Researcher: A glycine at the very tip of the tail marks this site on the target, a bacterial molybdopterin synthase sulfur carrier subunit. The binder is an antibody Fv.

The target sequence is: MKIKLLGFGIVREIFGNQSIEIDVDEGLTVSGLRGVLETKYPKMMSLKSYMIALDEEYADENQEISNLHEIAVIPPVSGG

The starting design is: VH: QVQLQESGPGLVKPSETLSLTCTVSGFSLTSSDLHWVRQAPGKGLEWLGVIRRTGTIYYNTPFTSRLTISVDTSKNQFSLKLSSVTAADTAVYYCARQGPMFNVHWGQGTLVTVSS VL: EIVLTQSPDFQSVTPKEKVTITCRASQSVEYNLHWYQQKPDQSPKLLIKHASYLESGIPSRFSGSGSGTDFTLTINSLEAEDAATYYCQQSYTPPWTFGQGTKLEIK

The predicted pose of the binder on its target:
Amino acid sequence: MKIKLLGFGIVREIFGNQSIEIDVDEGLTVSGLRGVLETKYPKMMSLKSYMIALDEEYADENQEISNLHEIAVIPPVSGG
Amino acid sequence: QVQLQESGPGLVKPSETLSLTCTVSGFSLTSSDLHWVRQAPGKGLEWLGVIRRTGTIYYNTPFTSRLTISVDTSKNQFSLKLSSVTAADTAVYYCARQGPMFNVHWGQGTLVTVSS
Amino acid sequence: EIVLTQSPDFQSVTPKEKVTITCRASQSVEYNLHWYQQKPDQSPKLLIKHASYLESGIPSRFSGSGSGTDFTLTINSLEAEDAATYYCQQSYTPPWTFGQGTKLEIK
Repeated sequence: MKIKLLGFGIVREIFGNQSIEIDVDEGLTVSGLRGVLETKYPKMMSLKSYMIALDEEYADENQEISNLHEIAVIPPVSGG
Repeated sequence: QVQLQESGPGLVKPSETLSLTCTVSGFSLTSSDLHWVRQAPGKGLEWLGVIRRTGTIYYNTPFTSRLTISVDTSKNQFSLKLSSVTAADTAVYYCARQGPMFNVHWGQGTLVTVSS
Repeated sequence: EIVLTQSPDFQSVTPKEKVTITCRASQSVEYNLHWYQQKPDQSPKLLIKHASYLESGIPSRFSGSGSGTDFTLTINSLEAEDAATYYCQQSYTPPWTFGQGTKLEIK
């Protein structure tokens, strides 16, 4: 399935665009998506604790992703 | 449906404590930072403070000695107390919810007048 | 704290014209700059988040650009209902700070 990811902060620069579209297997979890992202964009590994949100909520690592989700990749914040 | 509603007394006497409650629904508190903002009549917006989803609290510097922000998750309520009020604290007070993508929702606001 | 300075403070505009409002931050806020519209007796309404992301339900005539210290809100064909006060706001570091506001009126 094709999914669309929105990048925030430094992630926009890592993606080279505000958003990217990638092909993933159906049934992929949030933790699985981290693996896909870190393989495709090795610089993601330098962020250490970036967050993933689905449909305006921070996601659980075992939560399954669909192509209907609005998916955000959010770098760690330093202040607030 | 995201909803925020401020409630509390519309009139507070000088030197007393202003106490407001924001009742919330339609969003997860574990994904939300909860803010208080005020606007004096005819003036701009002034941020008061936040309680983050982690429980960390930040107060704007002028208010650190007078302001208390708290949340009661069992009641879906988020509260503000501002002690030792003066006429300068007369304003419309807003509560606001910030989600992960900066999806921010504001309450309707409640006017609090500080007067004898 | 980070000071946000808007320009202009006030503008009287004709419908269908392009309007540009600027916001300058006293230090870099990266992309953490947001734009609000506020009409009399209403709460602020988010228009643009993270410098350039249009909020759901906001007309496409609104757009935002910039990063770091210099940001722009553009209204590409002003409608009568766009008469309001506009604020920029940064969320890069506490405290949240707002610009002083830009009031738009219809000629």

How do they meet?

Modeller: Every structure and effect here comes from computation, not measurement. H: and L: mark the binder's heavy and light chains, unprefixed residues are the target's, and numbering is sequential along each chain. CDR-H3 lies against F8 and the E56 to Y58 loop, CDR-L2 meets F8, R12 and Q18, and CDR-H2 reaches the tail at G79 and G80.

Researcher: With the start as the running best, how does the L:P94T variant compare?

Modeller: It is predicted to bind about as well, so the start stays. In CDR-L3, proline grazes G79 and G80, whereas threonine rests against G80. L:K49 gains a salt bridge with E56, but H:S31 loses E57 and Y58, so the changes may cancel.

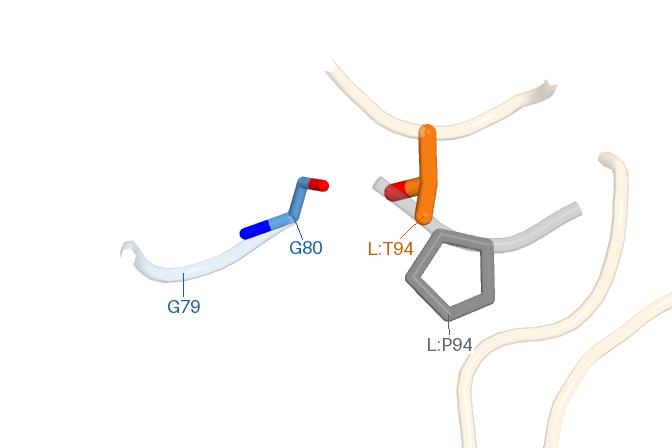
L:P94T beside G79 and G80, with the old side chain gray, the new one orange and target residues blue. Only one of the repeated predictions is pictured each time, with dashes for its possible hydrogen bonds; the text goes by what most predictions agree on, which may be fewer bonds.

Researcher: Is the H:R97P variant going to bind worse?

Modeller: No, about equally in the prediction, and it is not kept. This CDR-H3 arginine only brushes E56 and E57, and proline makes no lasting contact. Despite those nearby acids, the positive charge seems to contribute little.

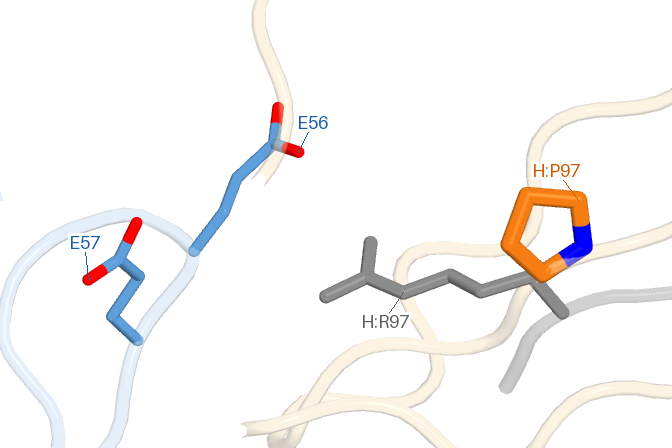
H:R97P beside E56 and E57.

Researcher: Is the variant with H:M101W, L:Y53I and L:P94V an upgrade or a downgrade?

Modeller: A predicted downgrade. H:M101 lies against F8, E70 and A72, while L:Y53 contacts F8 and Q18 and hydrogen-bonds to the G7 backbone. L:P94 hardly reaches the tail. The variant cannot be placed reliably; disturbing both partners of F8 may matter, but no substitution can be singled out.

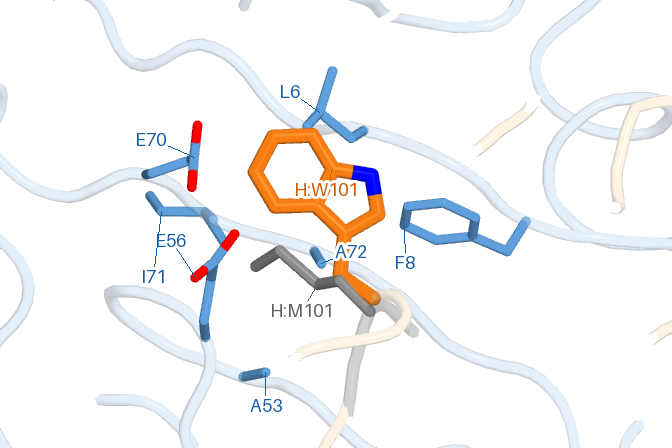
H:M101W among F8, E56, E70 and A72.

Researcher: Which better describes the L:Y31E variant, a stronger binder or a weaker one?

Modeller: Neither; its modelled binding is equivalent, and tyrosine stays. That CDR-L1 ring leans on R12, which glutamate scarcely reaches despite its complementary charge. The pose shifts, with H:N103 and L:K49 gaining bonds to E56 while H:S31 lets go of E57 and Y58.

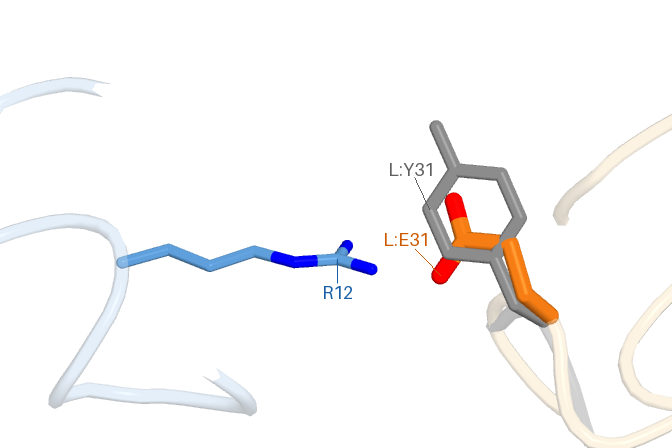
L:Y31E near R12, with the old binder laid onto the new pose.

Researcher: Does the variant with H:S28K, H:P100W and L:H50W bind less well than the running best?

Modeller: Yes, far less well by prediction. H:S28 only skims E57, but H:P100 nestles against A53 and E56 to Y58, and L:H50 touches F8 and R12. No dependable pose emerges. The tryptophans may be too bulky for these central positions.

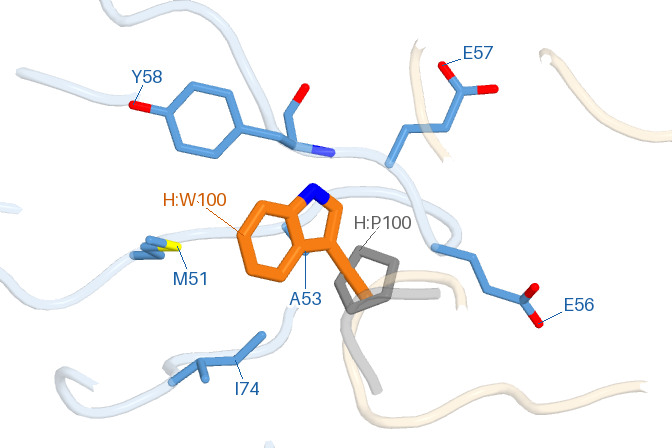
H:P100W among A53, E56, E57 and Y58.

Researcher: Describe how the H:M101L variant binds compared with the running best.

Modeller: It is predicted to bind more weakly. Methionine reaches F8, E70 and A72, while the leucine variant's placement is uncertain. Both are hydrophobic, so that property alone seems insufficient here.

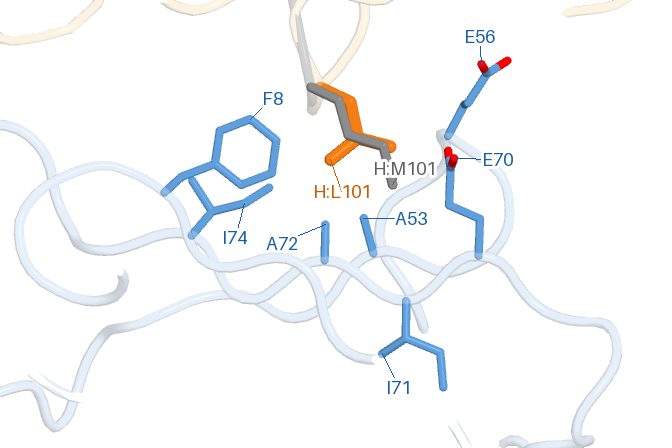
H:M101L among F8, E70 and A72.

Researcher: Is the H:R53L variant going to bind worse?

Modeller: Yes, the prediction is worse. This CDR-H2 arginine lies against the target's Y58, and with leucine there is no trustworthy pose. Arginine's long reach and flat, charged tip may suit that aromatic ring.

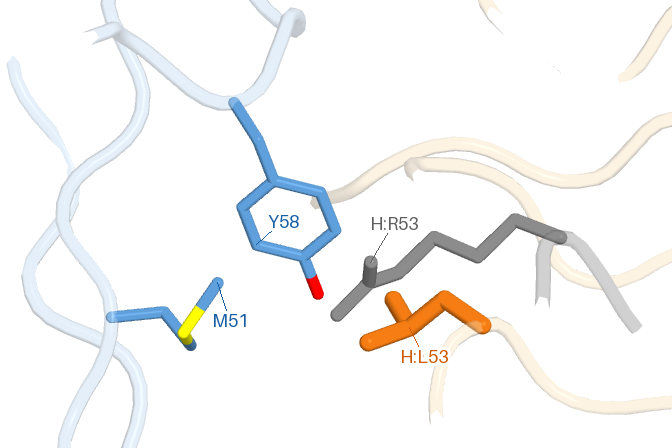
H:R53L beside M51 and Y58.

Researcher: For binding, is the H:M101T variant an upgrade or a downgrade?

Modeller: A large predicted upgrade, and it becomes the running best. Threonine gives up methionine's contacts with E70 and A72, keeps F8, and both touches and hydrogen-bonds to E56. L:Y53 also settles against R12. A small side chain offering a methyl and a hydroxyl plausibly suits a spot between an aromatic ring and an acid.

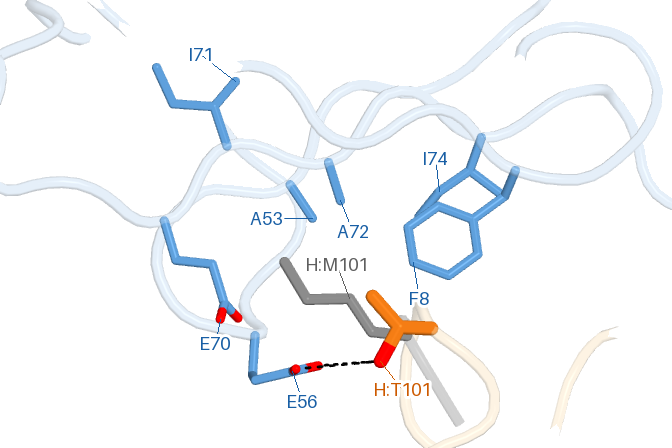
H:M101T among F8, E56, E70 and A72.

Researcher: Is the variant with H:P100F, H:T101M and L:Y53K a stronger binder or a weaker one?

Modeller: A far weaker one, as computed, with no reliable pose. It replaces the proline against A53, E56 and Y58, the threonine bonded to E56, and the tyrosine spanning F8, R12 and Q18. Returning to methionine probably costs something, given the preceding comparison, but the other substitutions' shares are unknown.

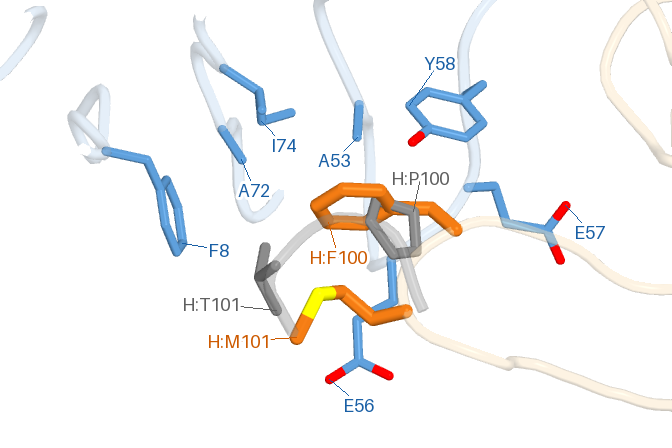
H:P100F and H:T101M among F8, A53, E56 and Y58.

Researcher: Does the L:Y31D variant bind less well?

Modeller: No, it is expected to bind about as well, and it is not carried forward. Aspartate trades tyrosine's packing against R12 for a salt bridge with it and a hydrogen bond to the G9 backbone. H:S31 loses its bond to E57. The new polar contacts may only repay those losses and the cost of shedding water.

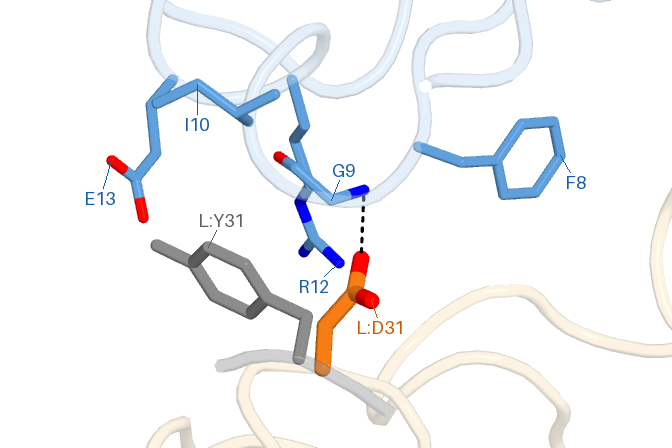
L:Y31D beside G9 and R12.

Researcher: How does the H:S32F variant bind compared with the running best?

Modeller: More tightly in the prediction, making it the new running best. Serine in CDR-H1 has no stable contact, whereas phenylalanine reaches E57, probably covering its nonpolar stem. Elsewhere, H:N103 bonds to the E56 backbone and L:Y92 gains contacts with V77 and S78, while H:S31 and H:T101 lose hydrogen bonds. The benefit may therefore extend beyond the ring's own contact.

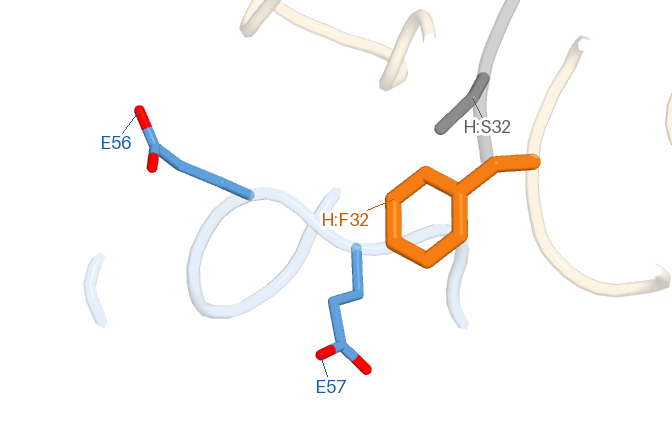
H:S32F beside E56 and E57.

Researcher: Is the H:R53Y variant going to bind worse?

Modeller: Yes, worse as modelled. Tyrosine rests against Y58 as arginine does, and H:D33 and H:R52 gain hydrogen bonds to that residue, while L:S52 loses its bond to R12. The contacts do not clearly explain the drop, though both this and leucine remove a positive charge beside the ring.

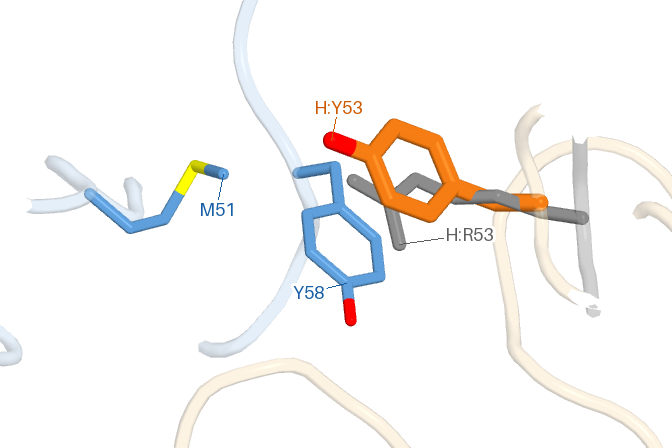
H:R53Y beside M51 and Y58.

Researcher: Is the variant with H:G99N, H:P100I and L:H50D an upgrade or a downgrade?

Modeller: A large predicted downgrade, despite new bonds. Asparagine bonds to the E56 backbone, where glycine merely grazes Y58, and aspartate keeps histidine's F8 contact while adding a salt bridge to R12. But isoleucine exchanges proline's A53, E56 and E57 contacts for M51 and I74, and H:F32 loses E57. Poorer seating on the acidic loop may outweigh the gains, although the substitutions are not separated.

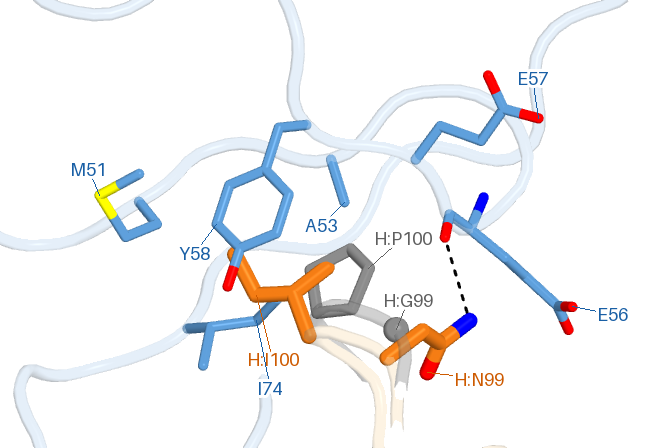
H:P100I and H:G99N among M51, E56, Y58 and I74.

Researcher: Which describes the variant with L:N32S, L:S52D and L:T93L, stronger or weaker?

Modeller: Weaker, by prediction. Position L:32 remains at the fringe of V77, L:D52 turns a hydrogen bond with R12 into a salt bridge, and leucine lies against S78, which threonine only brushes. These seemingly favorable contacts leave the decline unexplained.

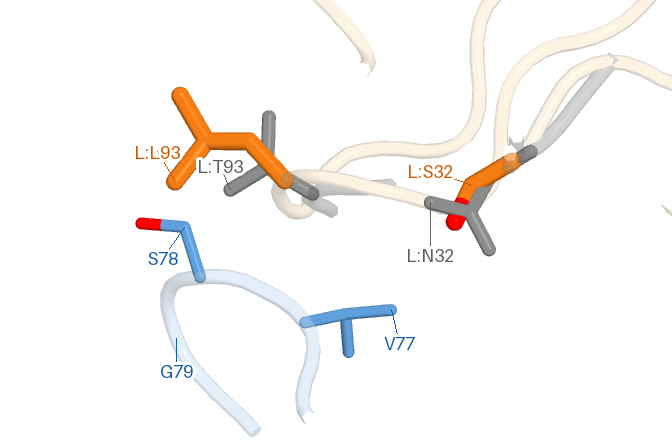
L:T93L and L:N32S beside V77, S78 and G79.

Researcher: Does the variant with H:Q98S, L:Y92F and L:P94T bind less well?

Modeller: No, it is predicted to bind better, and all three substitutions join the running best. Serine drops glutamine's faint contact with Y58, and H:D33 gains a hydrogen bond there. Phenylalanine preserves tyrosine's contacts with V77 and S78, while threonine meets G80 where proline meets G79. L:P94T alone is neutral in the starting design, so the gain can only be assigned to the group.

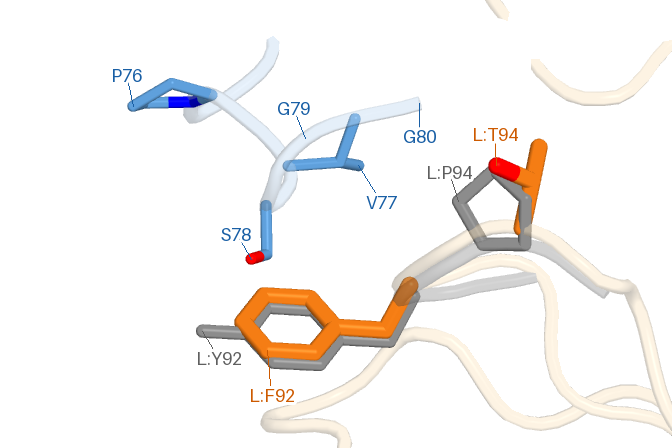
L:Y92F and L:P94T along V77, S78, G79 and G80.

Researcher: Describe how the variant with H:R52E, H:T101R and L:N32D compares.

Modeller: Its computed binding is far weaker, and its pose is unresolved. In the running best, H:R52 bonds to the G80 backbone, H:T101 sits between F8 and E56, and L:N32 skims V77. Reversing the charge near the target's terminus could hurt, as could crowding threonine's place with arginine.

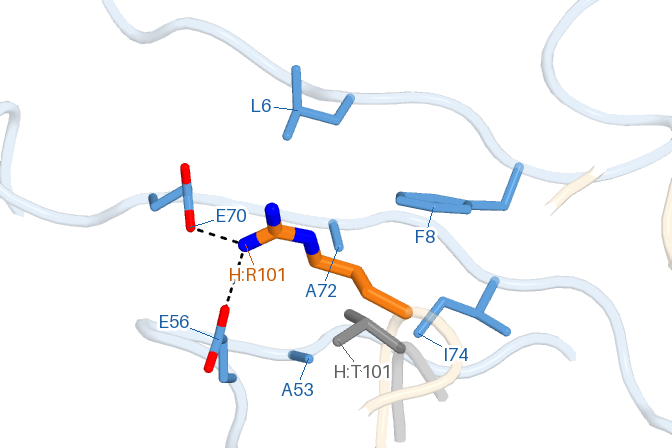
H:T101R among F8, E56, E70 and A72.

Researcher: Is the variant with H:D33H, H:R52L and L:E30L going to bind worse?

Modeller: Yes, the prediction is far worse, without a credible placement. H:D33 and H:R52 supply hydrogen bonds to Y58 and G80 respectively, whereas L:E30 hardly meets P76. That makes the heavy-chain substitutions the likelier causes, though neither is isolated.

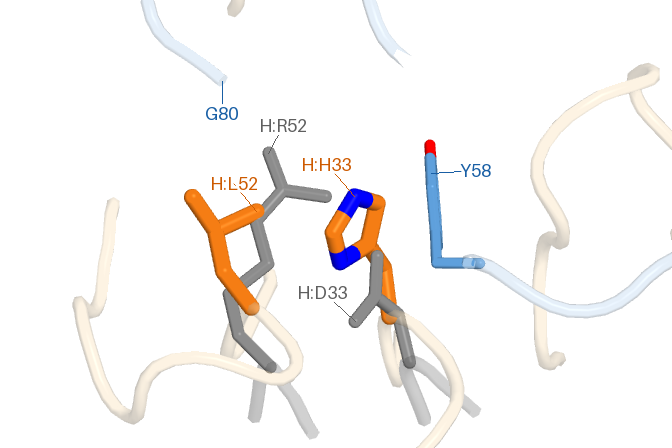
H:D33H and H:R52L beside Y58 and G80.

Researcher: Which design ranks best overall?

Modeller: The one carrying H:S32F, H:Q98S, H:M101T, L:Y92F and L:P94T. It is predicted to bind far better than the start, with a confidently modelled interface.

Its sequence is: VH: QVQLQESGPGLVKPSETLSLTCTVSGFSLTSFDLHWVRQAPGKGLEWLGVIRRTGTIYYNTPFTSRLTISVDTSKNQFSLKLSSVTAADTAVYYCARSGPTFNVHWGQGTLVTVSS VL: EIVLTQSPDFQSVTPKEKVTITCRASQSVEYNLHWYQQKPDQSPKLLIKHASYLESGIPSRFSGSGSGTDFTLTINSLEAEDAATYYCQQSFTTPWTFGQGTKLEIK

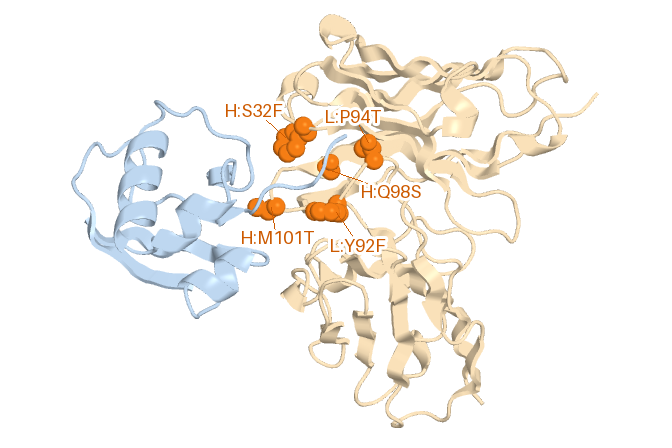
The whole final complex, with the target pale blue, the binder pale orange and side chains that differ from the start as orange spheres.

Researcher: What does this target want from a binder?

Modeller: The predictions favor a compact CDR-H3 against F8 and the acidic loop, with proline at H:100 and, most clearly, small, polar threonine at H:101. Around it, they favor phenylalanine at H:32 against E57 and arginine at H:53 against Y58. H:D33 adds a bond to Y58, and H:N103 and L:K49 engage E56.

In the best model, the rings of L:H50 and L:Y53 cover F8, and L:S52 bonds to R12. The tail is held by packing from L:F92, L:T94 and H:Y58, and by hydrogen bonds to its backbone, including one from H:R52. Support for these comes mainly from contacts and grouped substitutions.

The predictions argue against methionine or leucine at H:101 and leucine or tyrosine at H:53. Less directly, they disfavor bulky residues at H:100 or H:101, and replacing H:R52 or L:Y53. Adding acids near R12 brings no predicted gain in any of these variants, even when a salt bridge forms.